# Substitutions in a minibinder against an Aquimarina DUF922 protein

A tryptophan on a β-strand, flanked along that strand by a phenylalanine and a tyrosine, marks the site studied here on a DUF922 domain-containing protein from Aquimarina.

Target sequence: MRVFAFLLFFSIQLVAQNNENSTKKRVTYSQQPKLTWESFKGFMPSNTDFAASVNTGIGFKWSYSTNQNKIDLQYEVESYVQPYFSWVDENEKDVELLKHEQLHFDITELFARKFRKRLDEYEFGRNIRKAMQKIHGDIEFERIQMQEAYDSETAHSKNEEQQLIWELKIAKLLKDFEAYSE

Starting minibinder, 64 residues: MKERILKVAKEYREKFAGDPDVEIEVWIDDDGGDLTIDVAALFPDMDDAIEFMDAIFKVVEEEQ

Here is the predicted structure of the unmutated complex.
């Protein structure tokens, strides 16, 4: 009798499992969309001009099943923060700084939603490799550009008027892409 | 196709052996003459996930 191993598509497990171990953890936007200063557990670099840094990223889960006549590709996209690579100058903690770092995470989530939308609109067929590379490349380019513009226009948290403008802009964009939230 | 997919998966498992958040699963059902190969991957870095996907689909395209 053969043992049949059933590998299901990666499901969104209850991913929150950052307890007492010393290994690095990722916390997804869907688990905890709102940062606190407990999201910043890393060591501050010794020679930086910045008061804080949040380390965010986009994870990509995918599965592919080959069948003689069908291609079945499934995917999940998750934005996350890495607390042990995120840091803050303990002497600079305040609400405005936290709002600034929060928007970096919000922008990362926006691009996870944009990625989900572009994947959902993709029609599977020939050129799947080129299509995936283009979707990924466009998303990363646009995300980097928006993150850089955000820091530049807000002077890395020092321009409070621009900070508010950006907060309203991203809140509207997240609402516009609410159908692609996890 | 099976041997080449397993080779790609082995290469990427070795490349990411130090990262516990990377998961690469290959499941093969070769029962009754129907061959099904399932590949599932979790990468915390989207660049790595797409790179692995490209490598797998290159095999699929070349074998078909």
């Amino acid at each position: 009798m053969r043992v049949f191993a059933f590998l299901l598509f990666f499901s969104i497990q209850l991913v929150a499992q950052n307890n007492e171990n010393s290994t690095k953890k990722r916390v997804t936007y869907s688990q905890q969309p709102k940062l606190t200063w407990e999201s910043f557990k890393g060591f501050m670099p010794s020679n930086t001009d910045f008061a804080a840094s949040v380390n965010t990223g986009i994870g990509f889960k995918w599965s592919y099943s080959t069948n003689q006549n069908k291609i079945d590709l499934q995917y999940e996209v998750e934005s996350y923060v890495q607390p042990y690579f995120s840091w803050v100058d303990e002497n600079e903690k305040d609400v405005e700084l936290l709002k600034h770092e929060q928007l970096h995470f919000d922008i990362t989530e926006l691009f996870a939603r944009k990625f989900r939308k572009r994947l959902d609109e993709y029609e599977f067929g020939r050129n799947i490799r080129k299509a995936m590379q283009k979707i990924h490349g466009d998303i990363e380019f646009e995300r980097i550009q928006m993150q850089e513009a955000y820091d530049s226009e807000t002077a890395h948290s020092k321009n409070e008027e621009q900070q508010l403008i950006w907060e309203l802009k991203i809140a509207k964009l997240l609402k516009d892409f609410e159908a692609y939230s996890e | 196709m099976k041997e080449r997919i397993l080779k790609v998966a082995k290469e990427y498992r070795e490349k990411f052996a130090g990262d516990p958040d990377v998961e690469i699963e290959v499941w093969i059902d070769d029962d009754g003459g129907d061959l099904t190969i399932d590949v599932a991957a979790l990468f915390p870095d989207m660049d790595d996930a797409i790179e692995f996907m490209d490598a797998i689909f290159k095999v699929v395209e070349e074998e078909q």

The structures are computed, and every effect on binding comes from a calculation, not an experiment.

In the starting model, the binder's second strand pairs with the target strand carrying Phe60, Trp62 and Tyr64. Its second helix covers those rings and reaches target Arg129 and His136. Each mutant is made from and compared with the best design so far, called the reference.

## 1. Phe43 to Leu, Pro44 to Gly, Asp47 to Glu

Binder Phe43 pairs its backbone with target Phe60, loop residue Pro44 meets target Arg26 and Tyr80, and helical Asp47 hydrogen-bonds to target His136. What happens when all three change?

The predicted effect is negative. The binder shifts, Leu43 and Gly44 hardly reach the target, and Glu47 turns to target Gln133. A flexible glycine in place of proline may loosen the strand's end, though no substitution is isolated.

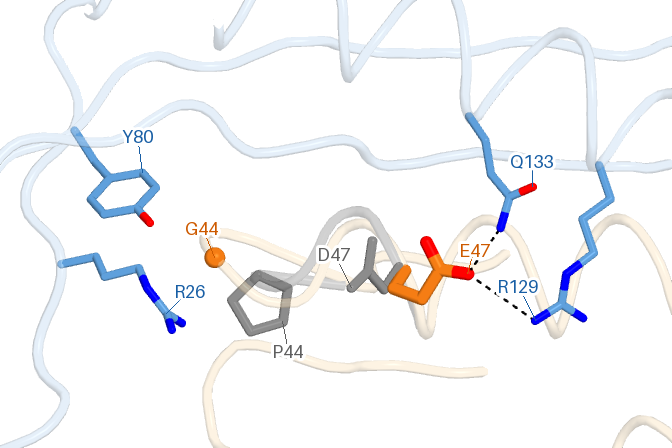
Pro44 to Gly and Asp47 to Glu, with the old binder overlaid on the new pose, old side chains gray, new ones orange, and target Arg26, Tyr80, Arg129 and Gln133 blue. Each close-up shows one of several predicted models, with close polar atoms joined by dashes; the description keeps to bonds found in a majority of the models.

## 2. Asp31 to Arg, Ala49 to Leu

Binder Asp31 lies in a loop without a steady partner, while helical Ala49 touches target Phe60 and hydrogen-bonds through its backbone to target Trp62. How do a reversed charge and a larger side chain fare?

Their predicted effect is strongly negative. Leu49 still meets Phe60, but the pose moves, the bond to Trp62 disappears, and binder Phe43 loses its backbone pairing. Leucine is plausibly too bulky for so close an approach.

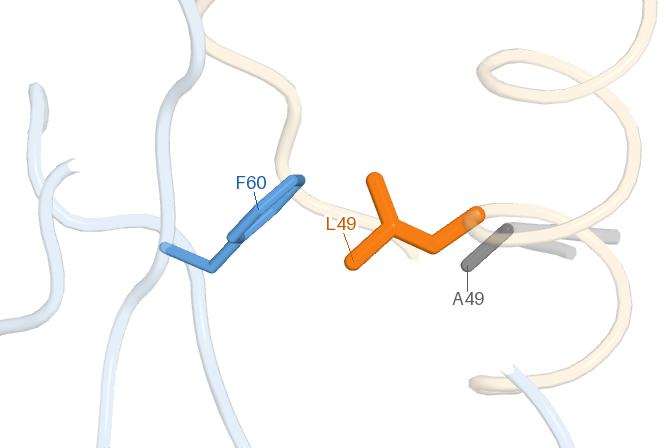
Ala49 to Leu beside target Phe60, with the old binder overlaid on the new pose.

## 3. Ile37 to Val, Ile50 to Leu, Glu61 to Arg

Binder Ile37 pairs with target Thr66. On the helix, Ile50 rests against target Phe60 and His136, and Glu61 forms a salt bridge with target Arg129. What do these substitutions do?

The binder can no longer be placed reliably, and the predicted effect is strongly negative. Arg61 might repel Arg129, and leucine's different branching might fit poorly, but there are no dependable contacts to check.

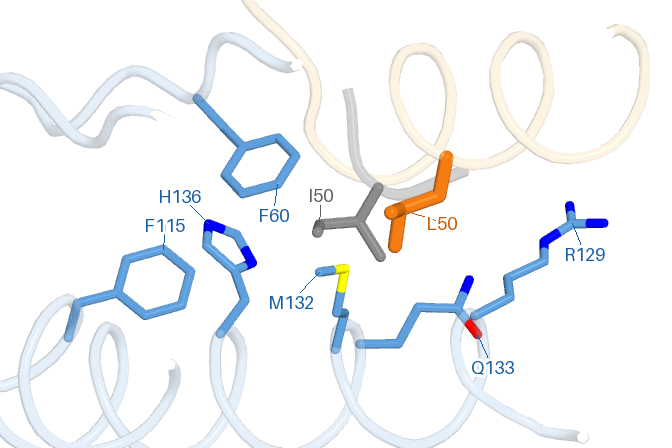
Ile50 to Leu among target Phe60, Met132, Gln133 and His136.

## 4. Val39 to Ile, Ala40 to Asn

On the binder's strand, Val39 touches target Trp62 and pairs with target Tyr64, while Ala40 lies against target Ser63. What follows from enlarging both?

The predicted effect is positive, and this mutant becomes the reference. Ile39 keeps the pairing and contacts both rings, and binder Ile37 also reaches Tyr64, although Val60 loses it. Asn40 makes only light contact. Isoleucine's extra carbon may fill space between the rings, but the gain belongs to the pair.

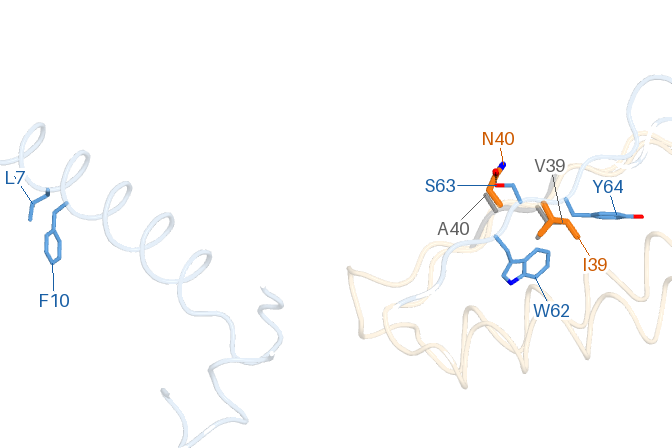
Val39 to Ile and Ala40 to Asn with target Trp62, Ser63 and Tyr64.

## 5. Asp47 to Gly

Early in the binder's second helix, Asp47 hydrogen-bonds to target His136 and sits near target Glu140. What does removing its side chain do?

It has a positive predicted effect, and Gly47 is carried forward. Glycine only grazes His136, while binder Met46 gains contact with target Ile139, and Ile50 with target Met132. Relieving repulsion between the carboxylates probably outweighs the lost hydrogen bond.

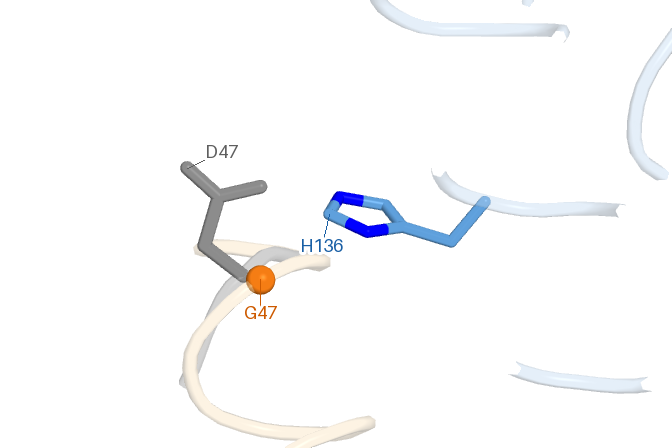
Asp47 to Gly beside target His136.

## 6. Asp38 to Glu, Ala49 to Leu, Phe52 to Tyr

Binder strand residue Asp38 hydrogen-bonds to target Ser65. From the helix, Ala49 meets target Phe60 and Trp62, and Phe52 leans on Trp62. How does the design respond when each grows?

The predicted effect is strongly negative, with no trustworthy arrangement of the complex. Leu49 recurs from mutant 2, which strengthens the suspicion of crowding without clearing the other substitutions.

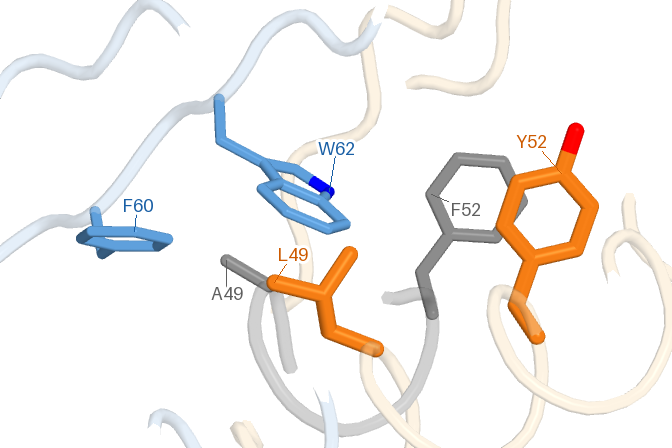
Ala49 to Leu and Phe52 to Tyr with target Phe60 and Trp62.

## 7. Ala49 to Gly, Met53 to Leu, Val60 to Asp

Along the binder's helix, Ala49 touches target Phe60, Met53 lies among target Phe60, Trp62 and Met132, and Val60 skims target Tyr64. What comes of replacing them together?

A large negative effect is predicted. Gly49 keeps its backbone bond to Trp62 but loses Phe60, Leu53 retains methionine's partners and adds target Leu73, and Asp60 remains marginal. These modest changes hardly explain the result. Glycine and aspartate both form helices poorly, which may contribute.

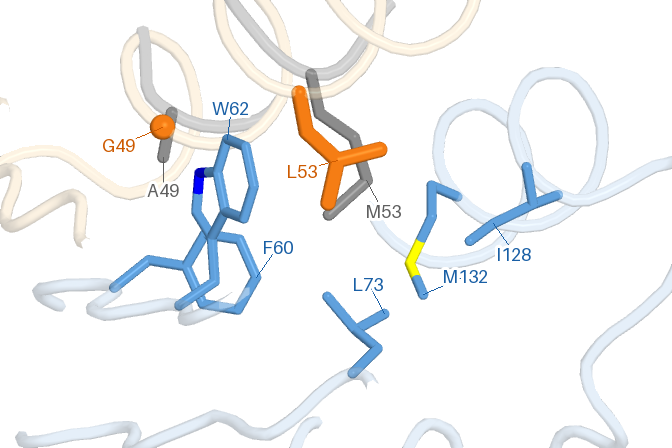
Met53 to Leu and Ala49 to Gly among target Phe60, Trp62, Leu73 and Met132.

## 8. Met46 to Ala, Phe57 to Leu

At the start of the binder's helix, Met46 reaches target Ile58, Phe115, His136, Ile139 and Glu140. Farther along, Phe57 meets target Tyr64, Phe124, Ile128 and Arg129. What if both shrink?

Here the predicted effect is strongly negative. Ala46 keeps a backbone bond to Ile58 and touches target Phe60, while Leu57 retains only Tyr64 and Arg129. Losing hydrophobic contact in both places at once may be the cause, but this does not establish that either large residue is essential.

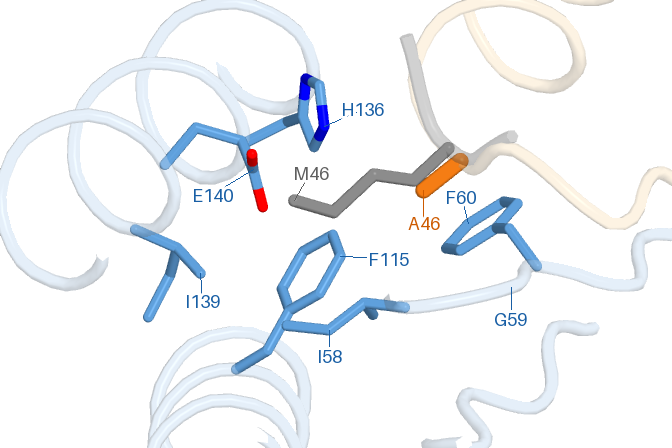
Met46 to Ala with target Ile58, Phe60, Phe115, His136, Ile139 and Glu140.

## 9. Ile39 to Val, Ala41 to His

Binder Ile39 and Ala41 both touch target Trp62, and their backbones pair with target Tyr64 and Trp62, respectively. What results from trimming one and enlarging the other?

The effect is predicted to be strongly negative. The binder shifts, Val39 keeps only its Trp62 contact, His41 merely brushes target Lys61, and pairing fails at binder positions 37, 39 and 41. Since valine pairs normally in the starting design, histidine's bulk is the likelier disruption.

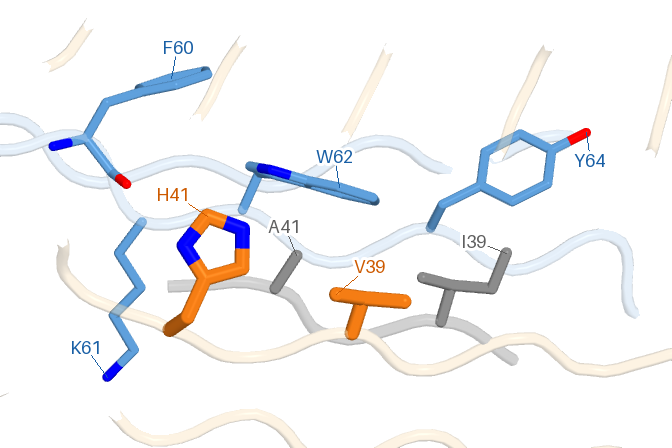
Ala41 to His and Ile39 to Val with target Phe60, Lys61, Trp62 and Tyr64.

## 10. Thr36 to Ile, Asp38 to Asn, Met53 to Lys

On the binder's strand, Thr36 scarcely reaches target Thr66 and Asp38 bonds to target Ser65. Helical Met53 sits against target Phe60, Trp62 and Met132. How does this combination fare?

No reliable complex emerges, and the predicted effect is strongly negative. Lysine resembles methionine in length, but burying its charge among nonpolar side chains is probably costly. The strand substitutions may also contribute.

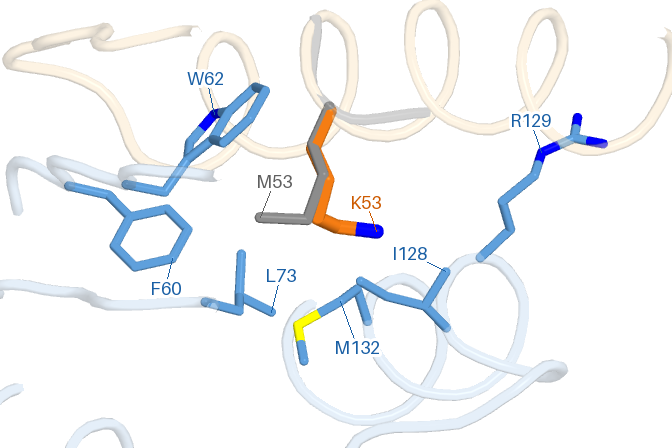
Met53 to Lys, overlaid on the reference pose, with target Phe60, Trp62, Leu73 and Met132.

## 11. Leu42 to Tyr, Met46 to Ala, Val60 to Ile

Binder strand residue Leu42 touches target Lys61, Met46 extends toward target Ile58, Phe115 and His136, and Val60 sits at the fringe of target Tyr64. What is the result of enlarging positions 42 and 60 while shortening 46?

The predicted effect is positive, and all three substitutions enter the reference. Tyr42 lies across target Gly59, Phe60 and Lys61 and hydrogen-bonds to target Glu78. Ile60 settles against Tyr64, Ala46 holds on to Ile58, and the backbone of binder Gly47 bonds to His136. These gains plausibly offset the loss of methionine's reach.

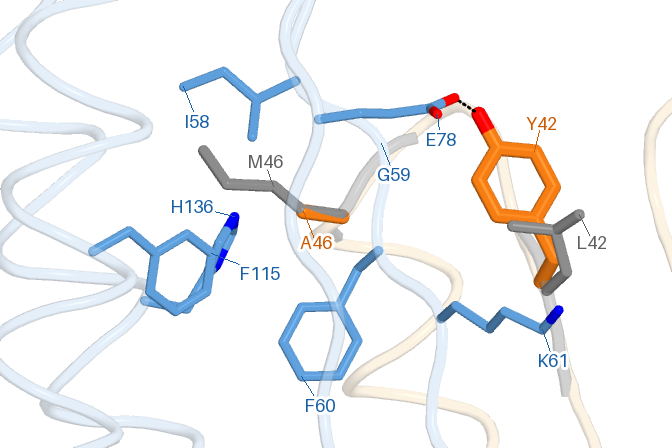
Met46 to Ala and Leu42 to Tyr with target Ile58, Gly59, Phe60, Lys61 and Glu78.

## 12. Glu51 to Asp, Phe57 to Leu

On the binder's helix, Glu51 has no lasting partner, whereas Phe57 contacts target Tyr64, Leu73, Ile128 and Arg129. What does shortening both do?

The predicted effect is roughly neutral, so the reference stays. Asp51 gains a hydrogen bond to target Gln133, while Leu57 gives up Leu73 and Ile128. Gain and loss may cancel.

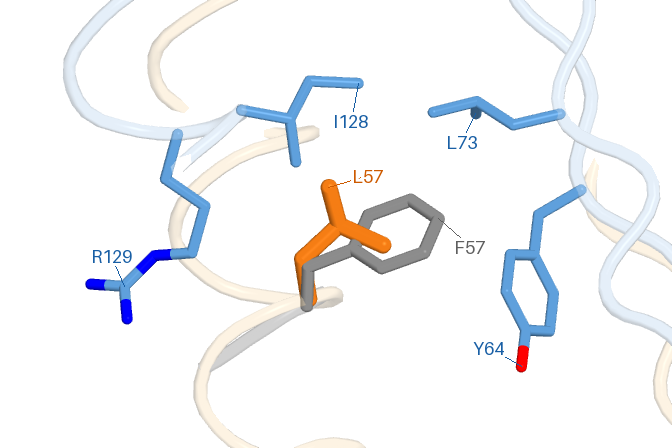
Phe57 to Leu with target Tyr64, Leu73, Ile128 and Arg129, the old binder overlaid on the new pose.

## 13. Tyr42 to His, Phe57 to Leu

Binder Tyr42 spans target Gly59 to Lys61 and bonds to target Glu78, while Phe57 occupies the patch around target Tyr64 and Ile128. What happens when Leu57 comes with a smaller ring at 42?

This time the predicted effect is negative. His42 keeps Lys61 and the Glu78 bond but loses target Gly59 and Phe60, and Leu57 has the same partners as in mutant 12. The comparison suggests that tyrosine's broad surface matters beyond its hydrogen bond.

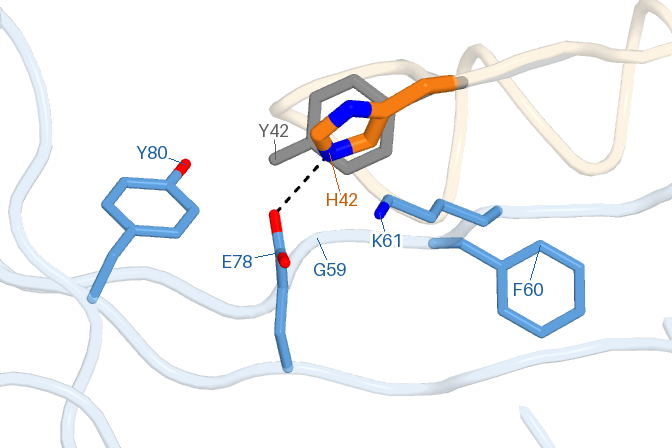
Tyr42 to His with target Gly59, Phe60, Lys61, Glu78 and Tyr80.

## 14. Ala41 to Ser, Phe57 to Val

Binder Ala41 sets its methyl group against target Trp62, and Phe57 reaches target Tyr64, Leu73, Ile128 and Arg129. How do a hydroxyl and a short branched side chain compare?

Together they have a strongly negative predicted effect. Ser41 keeps the strand pairing but trades nonpolar contact with Trp62 for hydrogen bonds, and Val57 touches only Arg129. The new bonds probably cannot repay the lost hydrophobic cover, and valine also tends to suit helices poorly.

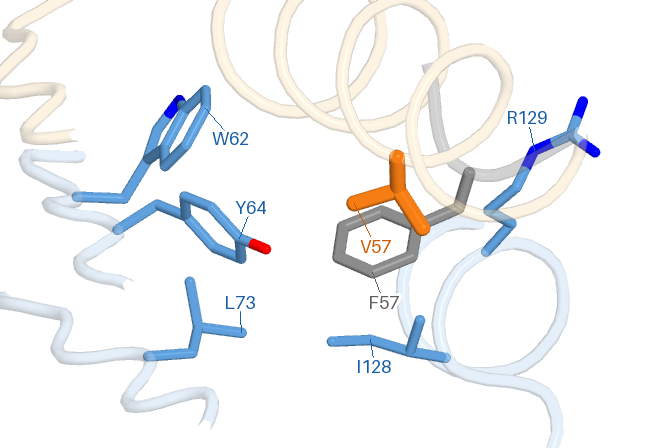
Phe57 to Val with target Trp62, Tyr64, Leu73, Ile128 and Arg129.

## 15. Glu61 to Asp

Near the end of the binder's helix, Glu61 lies along target Arg129 and forms a salt bridge with it. What does the same charge on a shorter side chain do?

The predicted effect is about neutral, and the reference keeps glutamate. Asp61 hardly reaches Arg129, suggesting that this bridge is dispensable, perhaps because binder Asp54 also pairs with that arginine.

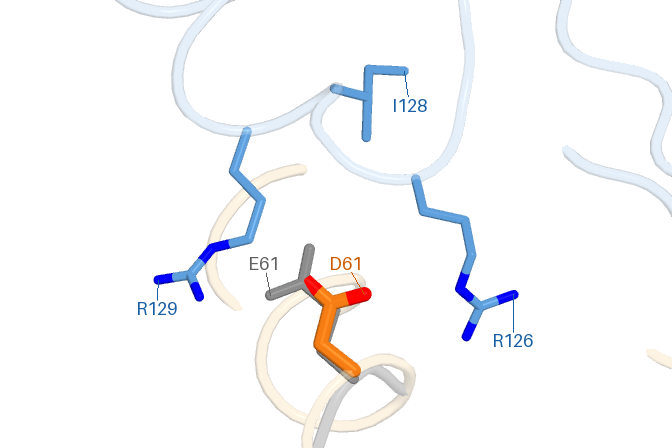
Glu61 to Asp near target Arg126, Ile128 and Arg129.

## 16. Lys58 to Tyr, Ile60 to Leu

Late in the binder's helix, Lys58 rests against target Arg129 and Ile60 against target Tyr64. What changes with a ring at one position and different branching at the other?

The predicted effect is essentially neutral, and neither substitution is kept. Tyr58 and Leu60 retain the same partners, so these positions appear to accept some variety.

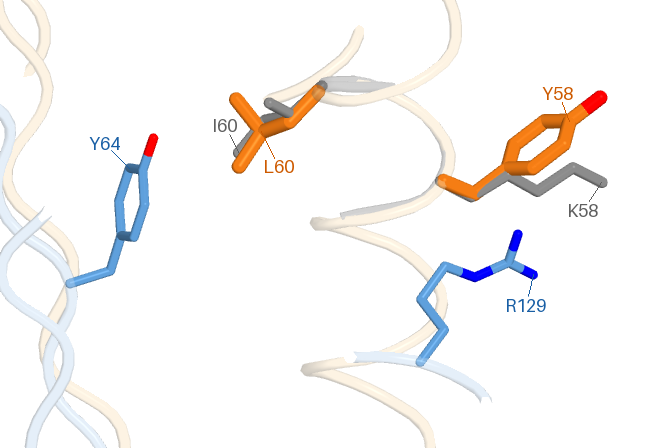
Lys58 to Tyr and Ile60 to Leu with target Tyr64 and Arg129, the old binder overlaid on the new pose.

## What the target wants from a binder

The best design is mutant 11, predicted to bind far better than the start. It carries Val39 to Ile, Ala40 to Asn, Leu42 to Tyr, Met46 to Ala, Asp47 to Gly and Val60 to Ile.

Its sequence: MKERILKVAKEYREKFAGDPDVEIEVWIDDDGGDLTIDINAYFPDAGDAIEFMDAIFKVIEEEQ

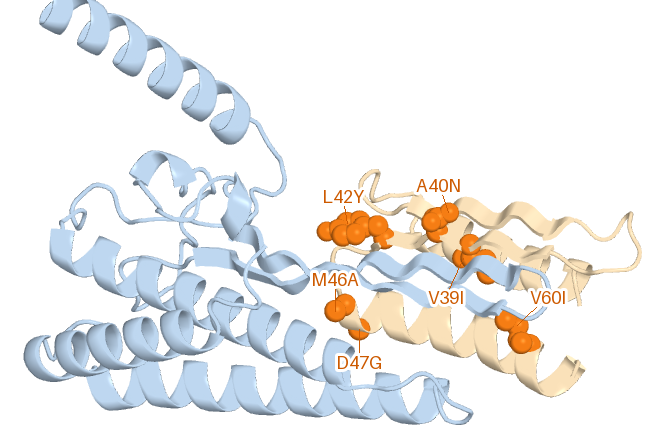
The final complex, with the target pale blue, the binder pale orange and side chains that differ from the start as orange spheres.

The predictions favor a binder strand paired through positions 37, 39, 41 and 43, with hydrophobic cover over target Phe60, Trp62 and Tyr64. On the binder, that means isoleucine at 39, small alanines at 41 and 49, and substantial nonpolar residues such as Ile50, Met53 and Phe57, with isoleucine or leucine at 60. Tyrosine at 42 supplies both a broad ring and a bond to target Glu78. Positions 58 and 61 seem more tolerant, while Ala46 and Leu57 are acceptable only in some combinations.

The predictions disfavor aspartate at binder position 47, near target Glu140. Less certainly, because these substitutions come in groups, they also argue against bulk at 41 or 49, glycine at 44 or 49, a buried charge at 53, valine at 57, and a positive charge at 61 facing target Arg129.